This site poses a mixed chemical problem: its helices, loops and short stretch of strand set nonpolar side chains beside charges of both signs, and an antibody must accommodate them all. The target is a bacterial L-threonylcarbamoyladenylate synthase, and the binder is an antibody Fv with a heavy chain (HC) and a light chain (LC), each numbered sequentially. All structures and mutation effects here are computed predictions, not measurements.

Target: MLGDAPDPAALAEAAAVLRAGGLVAFPTETVYGLGADATNPKAVERLNQVKGRPPEKPYSLHLHQAEQMRPYVSSVPAAAATLIERFWPGPLTVVLPGKDGKTVGFRLPDHPVARAFLKACGVPVAAPSANRSGSPPPTDAQEVLAALDGAVDCLLDGGPTRFGRESTVVEVVGGRVEIRREGAISKDAILQAIG

Starting design: VH: QVQLVQSGAEVKKPGASVKVSCKASGYNLTNDLIHWVRQAPGQGLEWMGRINPNSGTTKYAPRLQDRVTMTRDTSTSTVYMELSSLRSEDTAVYYCASVYSRQQYWGQGTTVTVSS VL: DVVMTQSPLSLPVTLGQPASISCKSSQSLLLSEDLNLLNWFQQRPGQSPRRLIYQGSKRDPGVPDRFSGSGSGTDFTLKISRVEAEDVGVYYCLQKAEFPLLFGQGTRLEIK

Co-folded model of the target and the binder:
Amino acid sequence: MLGDAPDPAALAEAAAVLRAGGLVAFPTETVYGLGADATNPKAVERLNQVKGRPPEKPYSLHLHQAEQMRPYVSSVPAAAATLIERFWPGPLTVVLPGKDGKTVGFRLPDHPVARAFLKACGVPVAAPSANRSGSPPPTDAQEVLAALDGAVDCLLDGGPTRFGRESTVVEVVGGRVEIRREGAISKDAILQAIG
Amino acid sequence: QVQLVQSGAEVKKPGASVKVSCKASGYNLTNDLIHWVRQAPGQGLEWMGRINPNSGTTKYAPRLQDRVTMTRDTSTSTVYMELSSLRSEDTAVYYCASVYSRQQYWGQGTTVTVSS
Amino acid sequence: DVVMTQSPLSLPVTLGQPASISCKSSQSLLLSEDLNLLNWFQQRPGQSPRRLIYQGSKRDPGVPDRFSGSGSGTDFTLKISRVEAEDVGVYYCLQKAEFPLLFGQGTRLEIK
């Protein structure tokens, strides 16, 4: 059924797992993400260990509404605001200057399961792709299980992802715009939107 | 042919509201942000705000944010700008504008006259 | 808030001669090395505005090449190499680097 709502009981269970410091795999319109409570340092550390990833790389916080960025950013430059207004909800990750002098990535995904899960969590969710570092990002629940079985505390199965490609990542820091990754949104579309 | 077509001229009394429509033909509005710009008689251009017609997300000029509301109807490729608590200073031509395929398109303008 | 100042406000020009319009901002509009968030618009008498130049120097499709934009940071110029009768109107710059988006006051171009 197009646009059908996810099972509320499954969402509440997944949100409870996340808020207890667990790791939850969930679908987006691009690829499956592996989520941790961004406000829980132990959960984020566990996420880094499962991913096998460098801690200096910024992770993207997945949001159910853009206002959740406010505690984490020092500013939202006008170009970033334009991109957010144009492409969110959607496959855009925006990397912005954080309050601690480091950058922070943000995304508001366009997927009914992701949006409902993120709303139920009530906190920003740090969510890299749901694979081990160096492997292809997973586009269905079976690929997540093959890559991460035993490392994931909960999996929300939303079927195959619509795009099968990662989000486009745009950094807007220090008066500069840099397209870090051309994903589901083309470089040309990003530059046109900025105007 | 790509066009933005706005609703017709309006005459309003102070304190009333006006709602101006902007309909796209020849393309789907959900691919761009729609801006509203007004021009009082003999004066320059004033940016009022913008809307994403797909998501409904808005950004308003701070000077107008308490009185302006922008909405959309995706099924008809139409956006709306409503300005409330009208004053004589709101007498202006109101334009919508969008960008499509690297071109910028402007509506023909809607004259709103506020007089007692 | 970014202040946009155009000069001159009135520009009488002889047909076939060049015209130059200045736009200055109170803050840098440079986003990247060559990405200036400054647009130029033309409004002919009785018509809707039309974008001529975006990102400081890029010409919109269908805009004659006698129009050019230059400058960076805080100082921008719109040039018309040879003014034609249809160029009569008001020219506006617009900054998009900060909210709110703000236009210059306009420069009225007239034929002497």

Each candidate is built from and compared with the working design, the best so far.

## Candidate 1

Problem: HC L33 rests against target E85 and R86, LC Q55 against G195, and LC F99 against A78 and A81. What does HC L33Q/LC Q55L/LC F99L do?

Solution: It gives a poorer predicted binder. HC Q33 hydrogen-bonds to target E85 and LC L55 adds packing on L191, but LC L99 finds no lasting contact. Lost aromatic cover over the alanines may contribute, though no mutation is isolated.

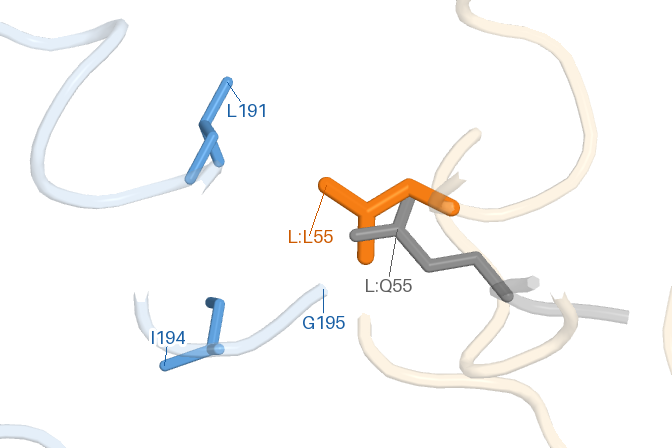
LC Q55L near target L191, I194 and G195, with the old side chain gray, the new one orange and target residues blue. Here and below, any dashes link polar atoms that lie close in one sampled model; the discussion ignores those that don't recur across predictions.

## Candidate 2

Problem: In the third LC loop, K96 grazes target A78, I194 and G195, and A97 grazes A78. How does LC K96Y/A97V fare?

Solution: The candidate is a far poorer predicted binder, with no reliable placement on the target. The bulkier side chains may crowd the loop.

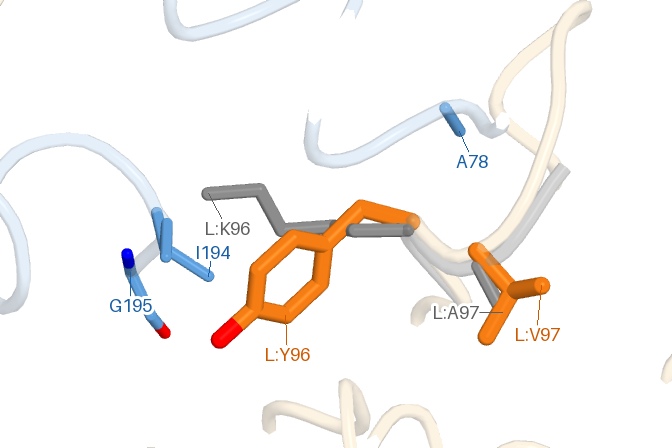
LC K96Y/A97V overlaid on the earlier pose, with target A78, I194 and G195.

## Candidate 3

Problem: HC R50 packs against and hydrogen-bonds to target T82, and forms a salt bridge with E85. LC L31 contacts target A79, G175 and V177 and pairs backbones with R176, while LC E98 brushes A78. What follows from HC R50K/LC L31T/LC E98V?

Solution: A far poorer predicted binder results, its position uncertain. Lysine keeps the charge but lacks arginine's branched hydrogen-bonding group, and threonine offers less nonpolar surface than leucine. Any of the three could be responsible.

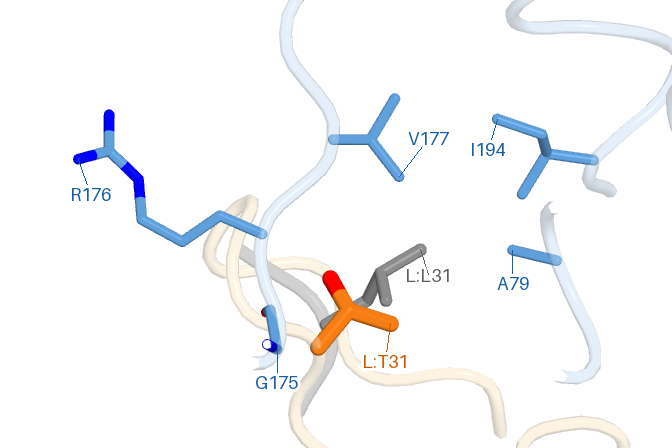
LC L31T overlaid on the earlier pose, with target A79, G175, R176 and V177.

## Candidate 4

Problem: HC L33 lies against target E85 and R86, HC T57 skims E85, and LC E98 skims A78. What about HC L33I/HC T57N/LC E98V?

Solution: This is a far poorer predicted binder, with no dependable docking. Isoleucine's branch near the backbone may fit badly, but LC E98V, shared with candidate 3, is also suspect.

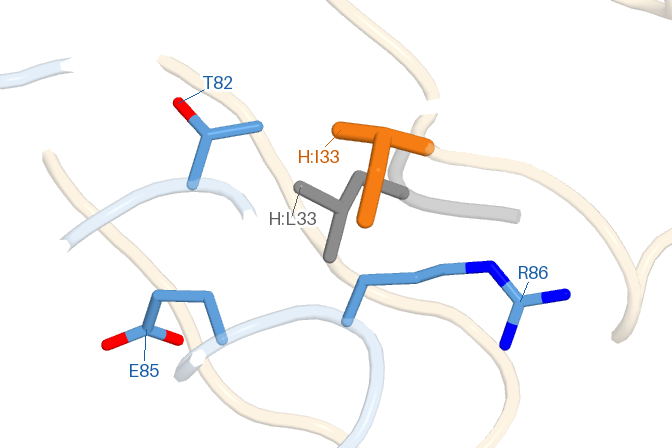
HC L33I beside target T82, E85 and R86.

## Candidate 5

Problem: HC R102, in the third HC loop, forms a salt bridge with target D188 and leans on Q192. What does HC R102L do?

Solution: Alone, it makes a far poorer predicted binder whose placement is unresolved. A purely nonpolar side chain probably suits this polar patch badly.

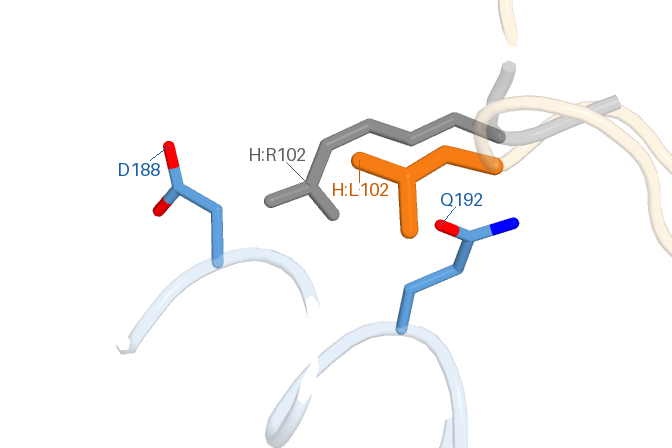
HC R102L beside target D188 and Q192.

## Candidate 6

Problem: HC L33 meets target E85 and R86, HC N52 hydrogen-bonds to the E85 backbone, and LC K96 lightly touches A78, I194 and G195. How does HC L33D/HC N52R/LC K96F compare?

Solution: It is a far poorer predicted binder, with no trustworthy pose. Aspartate may repel target E85, and arginine may be too long to reproduce asparagine's bond, but the effects cannot be separated.

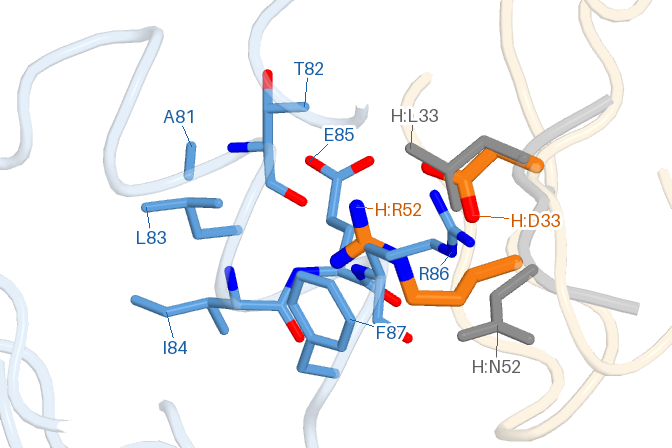
HC N52R/L33D overlaid on the earlier pose, with target T82, E85 and R86.

## Candidate 7

Problem: HC D32 grazes target R86, HC P53 has no regular contact, and LC A97 grazes A78. What comes of HC D32N/HC P53F/LC A97L?

Solution: The result is a far poorer predicted binder that cannot be placed reliably. Such faint contacts explain little, though removing a negative charge near target R86 or a loop-shaping proline could matter.

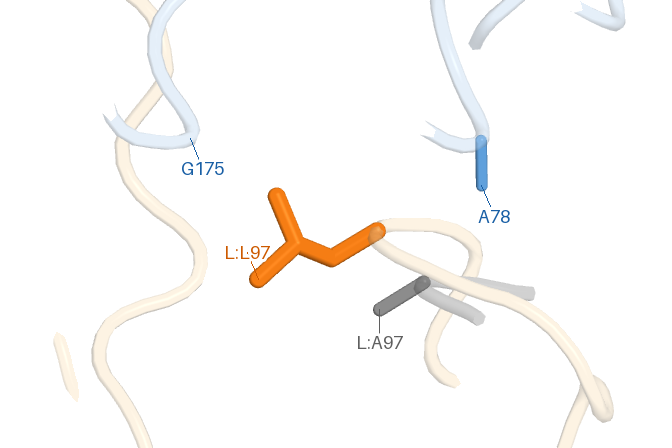
LC A97L near target A78 and G175.

## Candidate 8

Problem: HC N31 makes a backbone hydrogen bond to target R86, and HC R50 engages T82 and E85. What does HC N31Q/R50Y do?

Solution: The pair yields a far poorer predicted binder of uncertain orientation. Tyrosine cannot form a salt bridge with target E85, a plausible but unisolated cause.

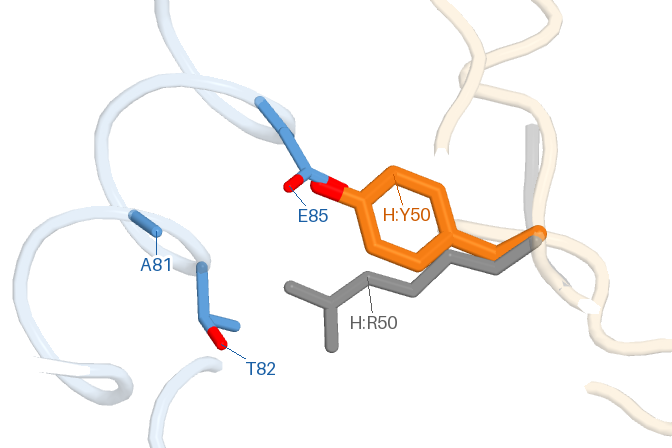
HC R50Y overlaid on the earlier pose, with target A81, T82 and E85.

## Candidate 9

Problem: HC R50 bonds to both target T82 and E85. How does HC R50A fare alone?

Solution: It is a far poorer predicted binder, with no settled pose. Alanine gives up both reach and charge. Together with the lysine and tyrosine candidates, this suggests that arginine's shape and bonding pattern matter here.

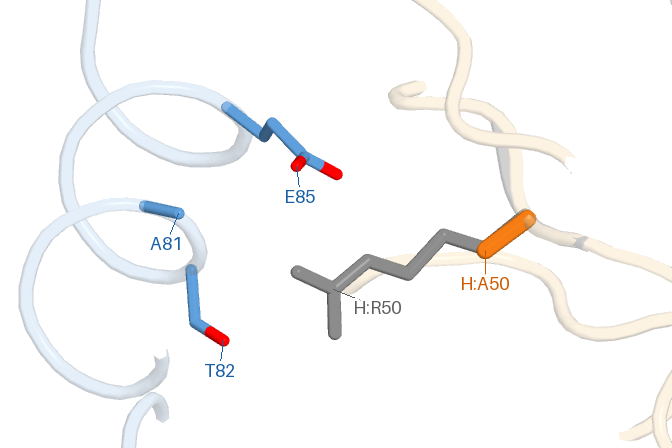
HC R50A overlaid on the earlier pose, with target A81, T82 and E85.

## Candidate 10

Problem: LC S32 hydrogen-bonds to the backbone of target V177, LC L35 brushes I194, and HC R50 holds T82 and E85. What about HC R50A/LC S32F/LC L35V?

Solution: Again a far poorer predicted binder emerges, without a credible docking. HC R50A suffices for that, so the LC mutations evidently fail to rescue it.

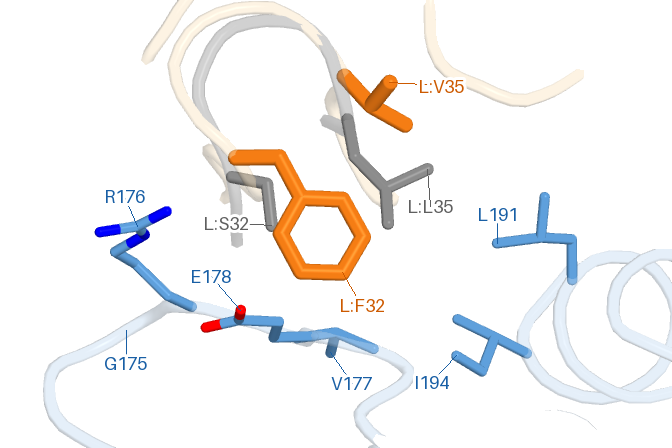
LC S32F/L35V overlaid on the earlier pose, with target V177, L191 and I194.

## Candidate 11

Problem: HC Y100, in the third HC loop, makes no sustained target contact. What does HC Y100I do?

Solution: It produces a better predicted binder and becomes the working design. HC I100 also stays clear of the target, while HC N31 gains packing on R86. The effect is probably indirect, perhaps through loop shape.

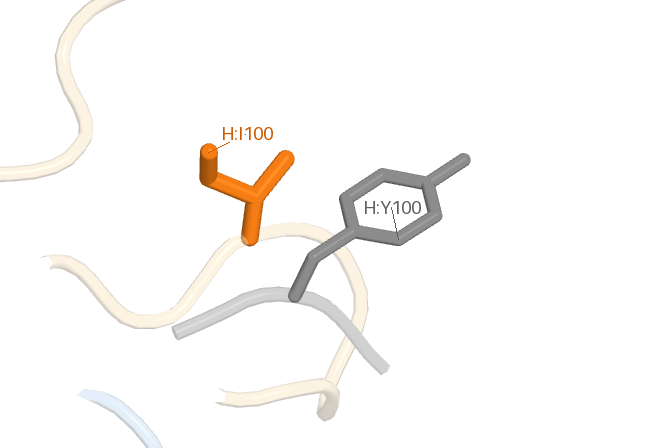
HC Y100I, with no target residue close enough to be drawn.

## Candidate 12

Problem: HC N31 now rests on target R86, HC R102 engages D188 and Q192, and LC L30 skims G175. How does HC N31S/HC R102S/LC L30Q fare?

Solution: This better predicted binder is carried forward. HC S31 makes a backbone hydrogen bond to target R86, HC S102 hydrogen-bonds to Q192, and LC Q30 grazes G175 and R176. LC L31 loses its G175 contact and LC S32 its V177 bond. No mutation can claim the credit, but the D188 salt bridge appears dispensable. Serine, unlike leucine, keeps HC position 102 polar.

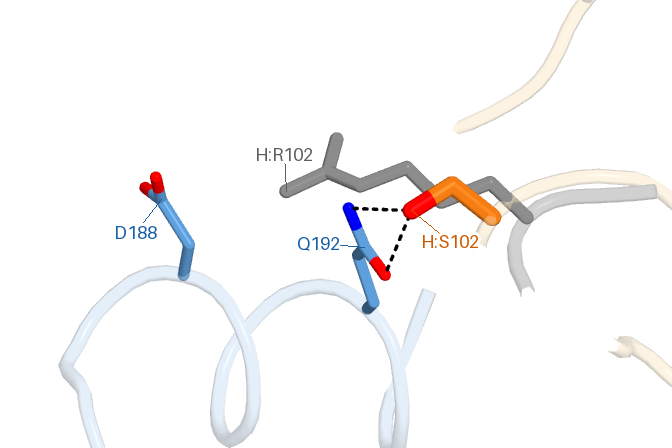
HC R102S beside target D188 and Q192.

## Candidate 13

Problem: HC N54 has no persistent contact, LC Q30 brushes target G175 and R176, and LC L31 packs and pairs backbones with V177. What follows from HC N54R/LC Q30L/LC L31Y?

Solution: The candidate is a better predicted binder, and the new working design. HC R54 forms a salt bridge with target D110 and hydrogen-bonds to the P89 backbone. LC Y31 keeps the backbone pairing and spreads over target G175, R176 and V177, while LC L30 only grazes G175. LC N39 and Q55 gain hydrogen bonds to the target G195 backbone. The new charge pair and broader ring plausibly both help.

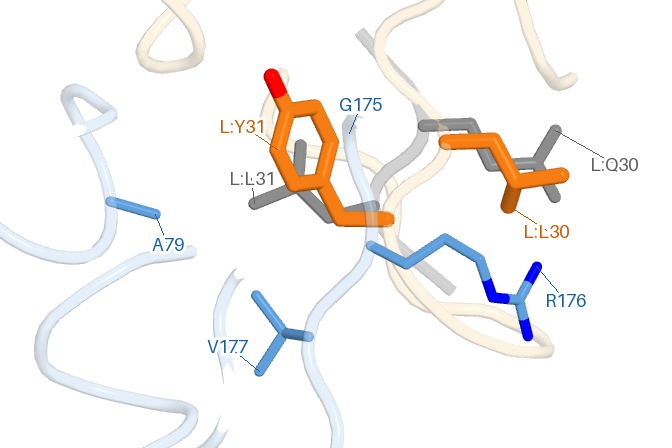
LC L31Y/Q30L beside target A79, G175, R176 and V177.

## Candidate 14

Problem: LC Y31 covers target G175, R176 and V177, pairing backbones with V177, and LC K96 skims A78, A193, I194 and G195. What does LC Y31F/K96S do?

Solution: It makes a far poorer predicted binder with no clear placement. The lost hydroxyl may matter, but every candidate replacing LC K96 has fared similarly. That lysine might favor the target's nearby C-terminus.

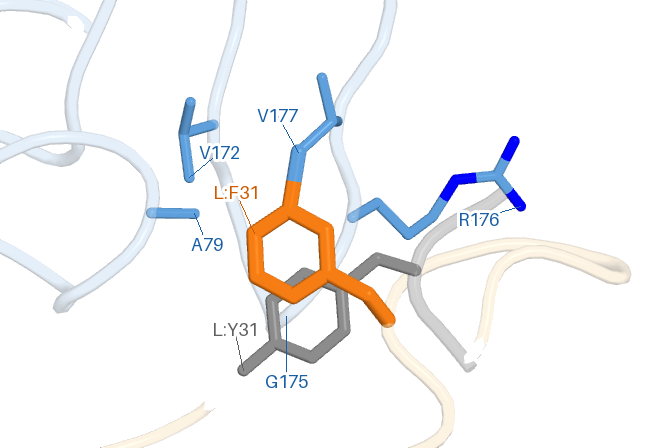
LC Y31F beside target G175, R176 and V177.

## Candidate 15

Problem: HC S102 hydrogen-bonds to target Q192, and LC L37 lies against I194. How does HC S102R/LC L37S compare?

Solution: A better predicted binder results, and both mutations are kept. LC S37 hydrogen-bonds to the backbone of target I194, whereas HC R102 merely brushes Q192. LC Y31 leaves target G175 and R176 to pack on L191 and bond to its backbone, and LC L30 settles against R176. The smaller serine may make room for this shift, though it is not tested alone.

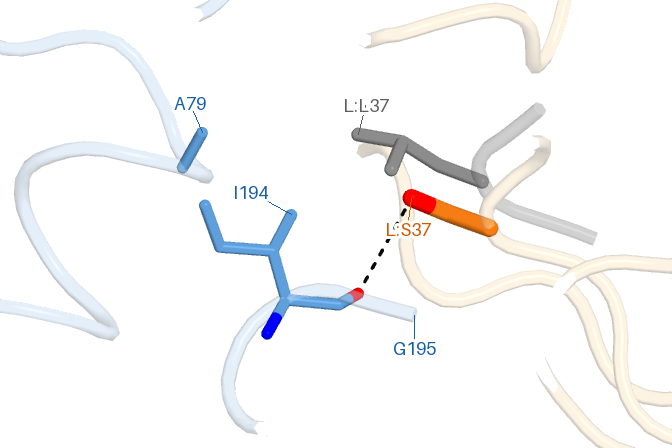
LC L37S near target A79, I194 and G195.

## What this target wants

Candidate 15 is the best overall and a far better predicted binder than the start. Its net mutations are HC N31S/N54R/Y100I and LC L31Y/L37S.

Final design: VH: QVQLVQSGAEVKKPGASVKVSCKASGYNLTSDLIHWVRQAPGQGLEWMGRINPRSGTTKYAPRLQDRVTMTRDTSTSTVYMELSSLRSEDTAVYYCASVISRQQYWGQGTTVTVSS VL: DVVMTQSPLSLPVTLGQPASISCKSSQSLLYSEDLNSLNWFQQRPGQSPRRLIYQGSKRDPGVPDRFSGSGSGTDFTLKISRVEAEDVGVYYCLQKAEFPLLFGQGTRLEIK

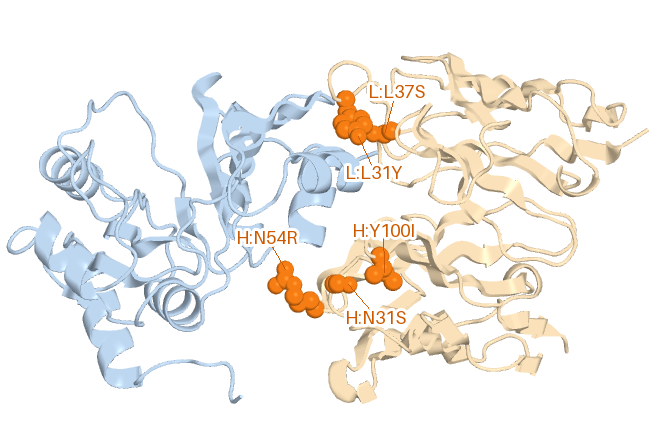
The final complex, with the target pale blue, the binder pale orange and side chains that differ from the start as orange spheres.

On the HC, the predictions favor R50 for target T82 and E85, the best-supported requirement. Around it they favor nonpolar L33 against target E85 and R86, acidic D32 opposite R86, N52 for backbone hydrogen bonds, and basic R54 reaching D110. Isoleucine is preferred to tyrosine at HC position 100.

On the LC, they favor aromatic Y31 across target V177, L191, I194 and G195, and F99 over A78 and A81. Polar LC S37, N39 and Q55 satisfy the backbone at the target's C-terminal end.

The predictions disfavor replacing HC R50 or putting leucine at HC position 102, where polar arginine and serine both fit. Less certainly, because these mutations only come in groups, they disfavor replacing HC L33 or LC K96, A97 and E98.